The target is a plasmid stabilization system protein from Cyanobacteriota.

Target sequence: MRVTFQKAALDDIRNQKGGVPQQFRQPLREFLRSLVFVGQGMHCTSEKYTDLYFIKFKHWYVMYRAVSDQHIDVVAVQYNYGQFP

Starting minibinder: SKLIEEFIKLARQLNESEDQKEDKRLFEKLKKIIELLKKAGVSKEEVKEKLKDYPGEALVQDMIYYNQ

Predicted starting complex, target first:
């Protein structure tokens, strides 16, 4: 899977509160690259954005846009404080 | 409200799940509950108010309503 990151997603990853610690940043990229198809995530039903998905990685929800069948563009990374307060 | 109670229950299960297939199943159910609330005339702001004491479950509402 080809993986790109929007600036907002990189800012989420680097955020001191709820961001992704350095030790998990390369594992996060490797996890996303290991996806076989874009539909592995939870499909967001927004009619404005028909190709949005959420997928869980460790303590985070990762939101991505399906640019093509083999290219995802990460738009946000949100800490799962529902499970990990 | 039974729909809001069911939303909280399933959203908690989604946040705690470690299985991608279960995640997708739960998310589809949660989307249906949101559609039923819309049909019943309950606004997303009303749902947010009822979830104010459930911030983890409110995260799931934010995920479903992303750019709607």
């Amino acid at each position: 899977m080809r993986v790109t990151f929007q600036k907002a997603a990189l800012d989420d990853i680097r955020n001191q509160k709820g961001g992704v610690p350095q030790q998990f940043r390369q594992p996060l990229r490797e996890f996303l690259r290991s996806l076989v198809f874009v539909g592995q995530g939870m499909h967001c039903t927004s009619e404005k954005y028909t190709d949005l998905y959420f997928i869980k990685f460790k303590h985070w929800y990762v939101m991505y846009r399906a640019v093509s069948d083999q290219h995802i563009d990460v738009v946000a990374v949100q800490y799962n404080y529902g499970q990990f307060p | 409200s039974k729909l809001i109670e069911e939303f909280i229950k399933l959203a908690r299960q989604l946040n705690e799940s470690e299985d991608q297939k279960e995640d997708k199943r739960l998310f589809e159910k949660l989307k249906k509950i949101i559609e039923l609330l819309k049909k019943a005339g309950v606004s997303k702001e009303e749902v947010k108010e009822k979830l104010k004491d459930y911030p983890g479950e409110a995260l799931v509402q934010d995920m479903i309503y992303y750019n709607q």

All structures and binding outcomes here are computational predictions, and none comes from an experiment.

## Variant 1: E18M

For E18M, the predicted result is a large loss of binding relative to the parent, here the starting design. Binder E18 sits in a loop and only grazes target Q83. With methionine there, the binder cannot be placed reliably on the target, an effect that so light a contact does not explain.

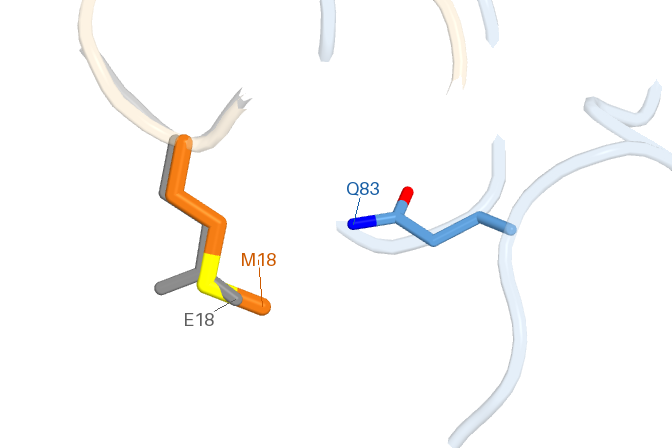
E18M beside target Q83, with the old side chain gray, the new one orange and target residues blue. Only one of the repeated predictions is pictured each time, with dashes for its possible hydrogen bonds; a bond that most other predictions lack is treated as absent in the text.

## Variant 2: E16R and M63Q

One would expect the E16R, M63Q variant to bind more weakly than the parent. In binder helix 1, R16 packs against target Q83, where E16 only brushes target K56 and Q83. In helix 4, Q63 still lies against target F54 and Y61, but a polar amide may suit those rings less than methionine does. Binder L14 also loses its packing with target M42, N15 its backbone hydrogen bond to target K56, and F27 its packing with target H43. Neither mutation can be singled out.

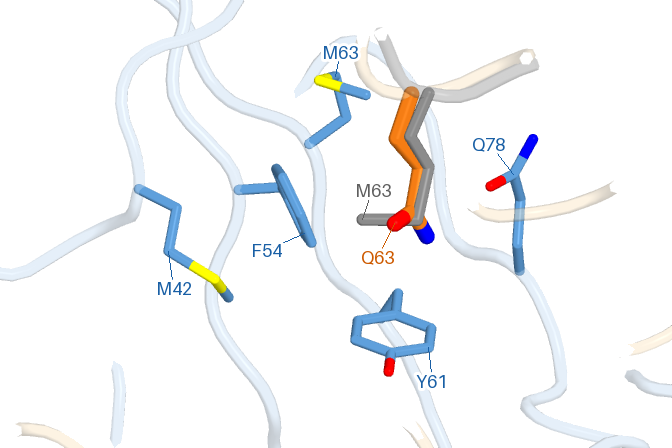
Binder M63Q with target M42, F54, Y61, M63 and Q78.

## Variant 3: Q20I

If the binder takes Q20I, its complex is predicted to form far less readily than the parent's. Binder Q20, in helix 2, has only marginal contact with target Q40 and I55, yet the variant has no dependable pose. A β-branched side chain may disturb the helix, though the contacts offer no explanation.

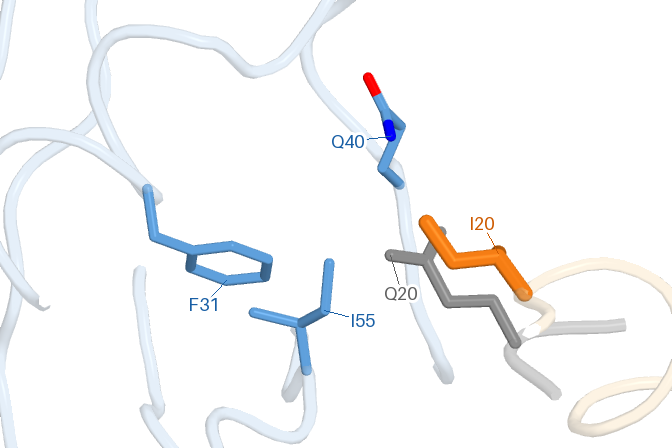
Q20I with target F31, Q40 and I55.

## Variant 4: S17W

Following S17W, computed binding is sharply reduced from the parent's. Binder loop residue S17 makes a backbone hydrogen bond to target K56, and with tryptophan no convincing complex emerges. The loop may be unable to fit so large a ring while holding that backbone geometry.

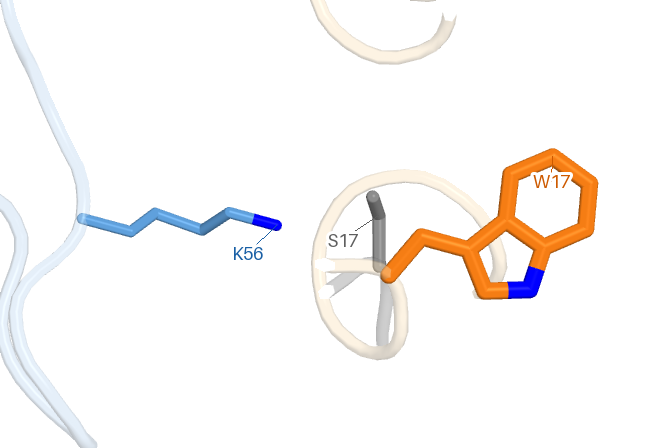
S17W with target K56.

## Variant 5: Q20I and Q68E

For the binder carrying Q20I and Q68E, modelled association is strongly disfavored relative to the parent. The binder's terminal Q68 has no lasting target contact, Q20 only skims target Q40 and I55, and the variant's placement is uncertain. Q20I alone is enough for a large loss, and Q68E does not rescue it.

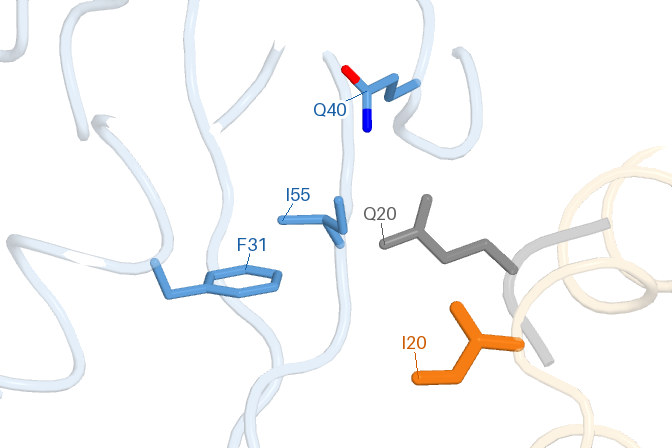
Q20I laid onto the parent's pose, with target F31, Q40 and I55.

## Variant 6: N15K and F27Y

With N15K and F27Y, predicted association deteriorates greatly. In the parent, N15 in helix 1 makes backbone hydrogen bonds to target K56 and N80, hydrogen bonds to Y61, and packs against N80 and G82. Binder F27, in helix 2, rests on target M42, H43 and C44. The variant has no reliable pose. Either the longer, charged lysine or the added hydroxyl could upset a close fit.

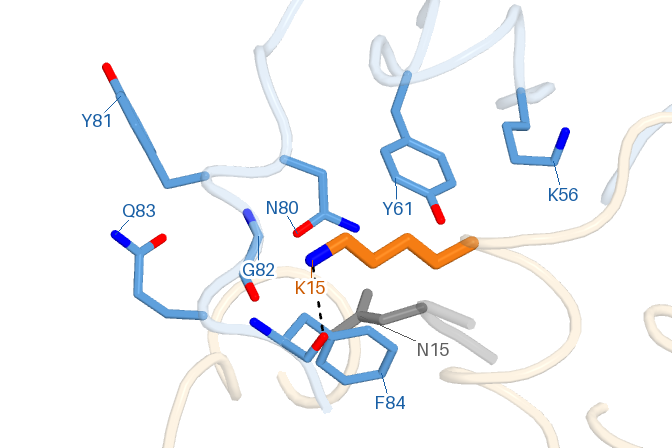
N15K with target K56, Y61, N80, G82 and their neighbors.

## Variant 7: K31S and L59R

For K31S with L59R, the computed result is a large drop in binding from the parent. Binder K31, in helix 2, hydrogen bonds to the backbone of target H43, while L59, in helix 4, packs against target Y61, Q78 and Y81. No clear binding mode remains. Serine may be too short to reach, and arginine brings charge to a largely aromatic patch, but their effects are not separated.

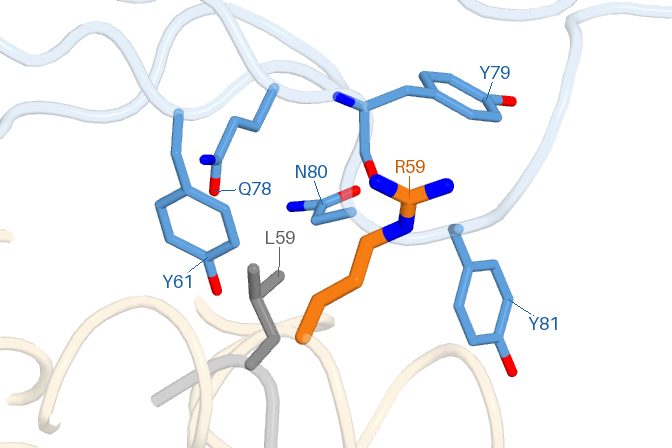
L59R with target Y61, Q78, Y79, N80 and Y81.

## Variant 8: L14M and E28V

One would expect the L14M, E28V variant to bind less tightly than the parent. In binder helix 1, M14 keeps leucine's packing with target M42 and backbone hydrogen bond to K56, and also reaches target F54. Position 28, in helix 2, has no persistent target contact before or after. The contacts do not account for the loss, but an added contact evidently does not guarantee a gain.

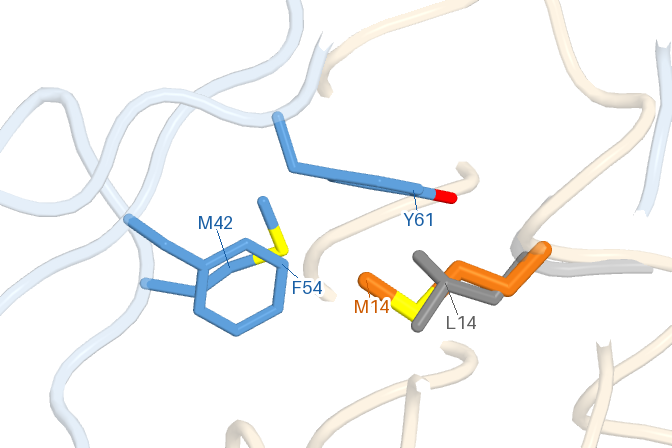
L14M with target M42, F54 and Y61.

## Variant 9: N15M

If the binder takes N15M, its complex is expected to form much less readily than the parent's. Binder M15 retains the backbone hydrogen bond to target N80 and the packing with G82, but loses the bonds to target K56 and Y61 and the packing with N80. Binder F27 also slips off target H43. This suggests the site depends on asparagine's compact polar amide, which a hydrophobic chain cannot replace.

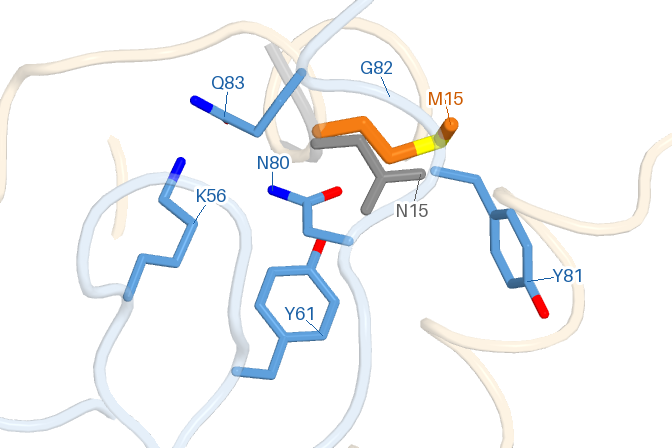
N15M with target K56, Y61, N80, Y81, G82 and Q83.

## Variant 10: E16K

Following E16K, predicted binding is enhanced over the parent's. Binder K16 packs against target Q83, where glutamate only grazes target K56 and Q83. The longer side chain or the reversed charge may help. Arginine makes the same contact in variant 2, so that loss may stem from M63Q, although lysine and arginine need not behave alike. E16K is carried forward in the new parent.

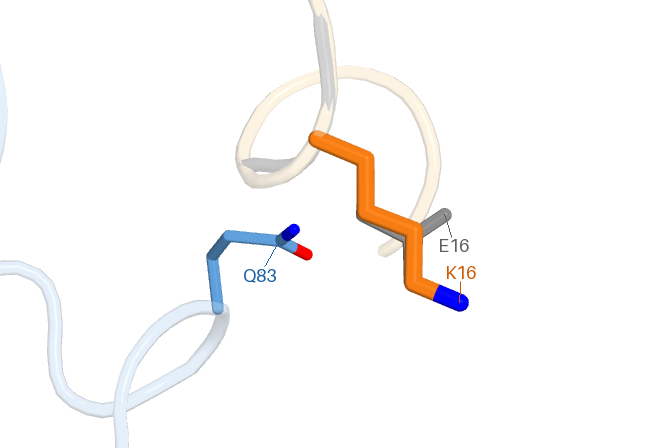
E16K with target Q83.

## Variant 11: D19S and K31Q

For the binder carrying D19S and K31Q, modelled association is favored over the E16K parent. Binder Q31 keeps the hydrogen bond to the backbone of target H43 and adds one to that of T45, plausibly because an amide can both donate and accept. Binder F27 also gains packing with target F54. Loop position 19 has no steady target contact either way, but an indirect contribution cannot be excluded. Both mutations join E16K in the parent.

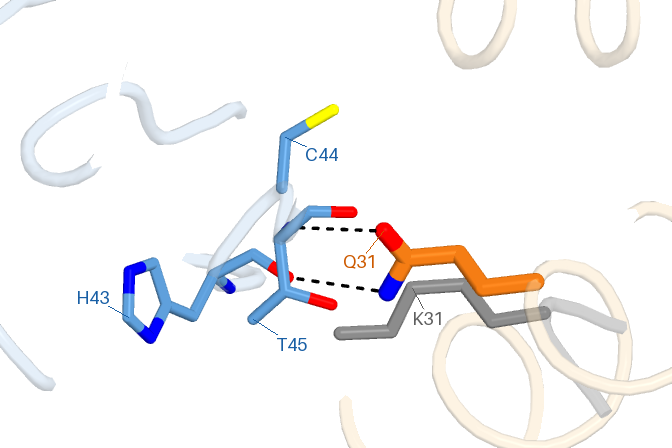
K31Q with target H43, C44 and T45.

## Variant 12: Q31Y

With Q31Y, computed association deteriorates sharply from the new parent. The mutation removes the amide that bonds to the backbone of target H43 and T45, and the binder no longer docks convincingly. A bulky, rigid ring probably cannot reproduce that fit against the target loop.

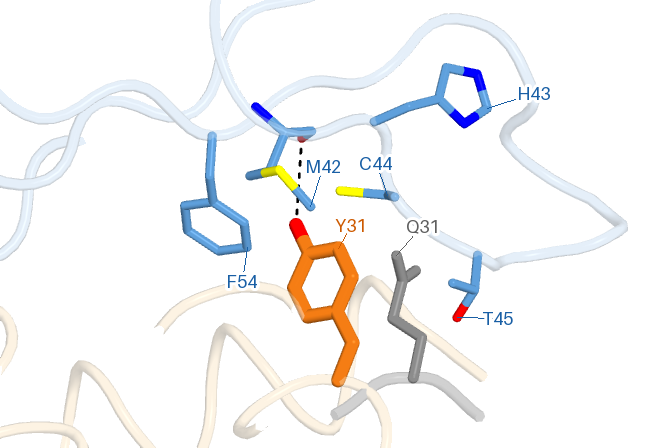
Q31Y with target M42, H43, C44, T45 and F54.

## Variant 13: P55V

For P55V, the predicted result is a large loss of binding against the parent. Binder P55, in helix 4, makes only glancing contact with target Y81, yet the variant has no trustworthy pose. That contact explains little. Proline's constrained backbone may instead help position the helix.

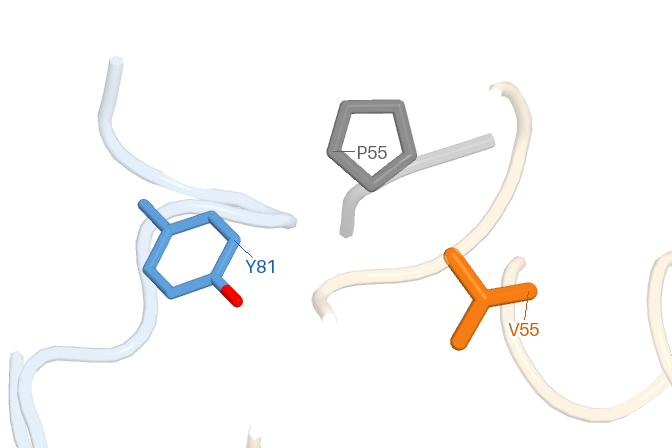
P55V laid onto the parent's pose, with target Y81.

## Variant 14: N15Q and D23Y

One would expect the N15Q, D23Y variant to bind far more weakly than the parent. Binder D23, in helix 2, packs against target M42 and forms a salt bridge with target K56, which tyrosine cannot make. Glutamine keeps the amide of binder N15, but its extra length may misalign the bonds to target K56, Y61 and N80. The complex is poorly defined, and either mutation could be responsible.

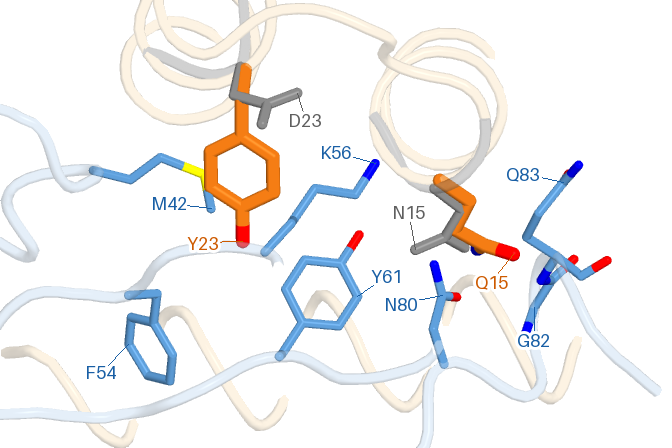
N15Q and D23Y laid onto the parent's pose, with target M42, F54, K56, Y61, N80, G82 and Q83.

## Variant 15: S1N and L59Q

If the binder takes S1N and L59Q, its complex is predicted to form far less readily than the parent's. Binder S1 has no stable target contact, whereas L59 packs against target Y61 and Y81 in this parent. The variant cannot be placed with confidence, and L59Q is the likelier cause.

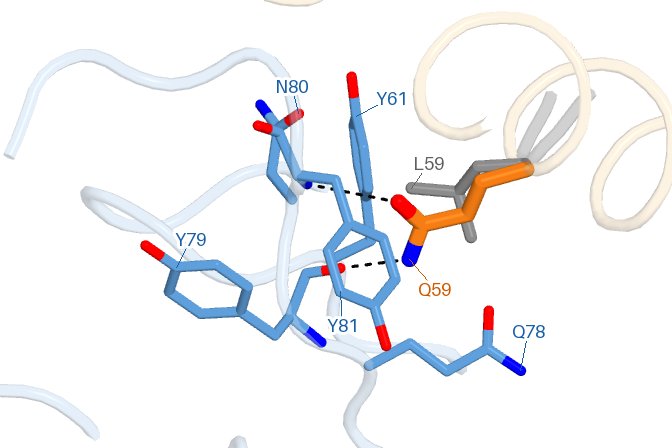
L59Q with target Y61, Q78, Y79, N80 and Y81.

## Variant 16: L59Q

Following L59Q alone, modelled binding is greatly reduced from the parent's. Again no reliable pose emerges, so the loss does not require S1N. Glutamine is close to leucine in size, which suggests that target Y61 and Y81 need a nonpolar partner, consistent with the variant containing L59R.

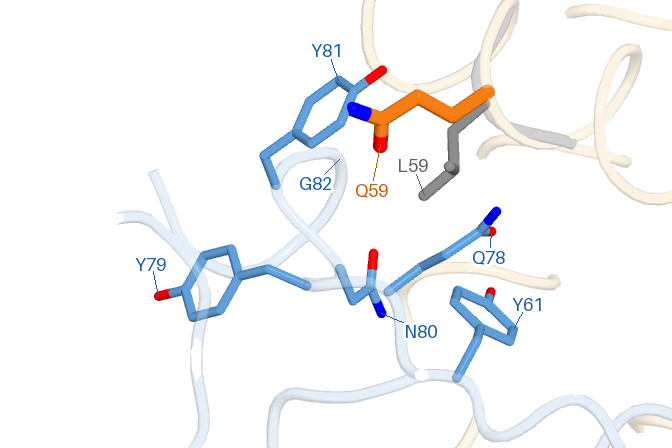
L59Q laid onto the parent's pose, with target Y61, Q78, Y81 and their neighbors.

## The final design

The best design is variant 11, which carries E16K, D19S and K31Q. It is predicted to bind far better than the start, with a confidently modelled interface.

Final sequence: SKLIEEFIKLARQLNKSESQKEDKRLFEKLQKIIELLKKAGVSKEEVKEKLKDYPGEALVQDMIYYNQ

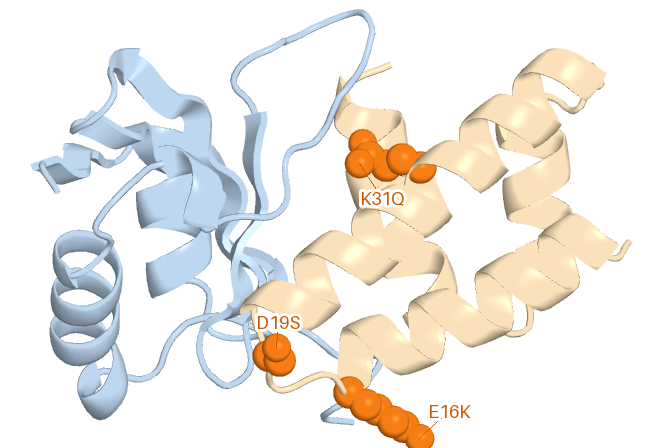
The whole final complex, with the target pale blue, the binder pale orange and the side chains that differ from the start as orange spheres.

## What this target wants

The predictions favor hydrophobic packing from three binder helices: L14 on target M42, F27 on target M42, H43, C44 and F54, L59 on target Y61 and Y81, M63 on target F54 and Y61, and Y66 on target L52 and M63.

They also favor closely fitted polar groups. Binder N15 bonds to target K56, Y61 and N80, while target K56 also takes backbone hydrogen bonds with binder L14 and S17 and a salt bridge with the acidic D23. The target's backbone is engaged by binder K24 at G39, Q31 at H43 and T45, and N67 at C44 and Y49. Lysine is favored over glutamate at binder position 16, and Q31 is favored together with S19.

The predictions argue against replacing binder N15, making position 59 polar, or putting large aromatics at 17 or 31. Evidence against changing D23, F27 or M63 comes only from paired mutations. Binder E18, Q20 and P55 are also best kept, since the hydrophobic replacement tried at each sharply lowers predicted binding despite their slight contact with the target.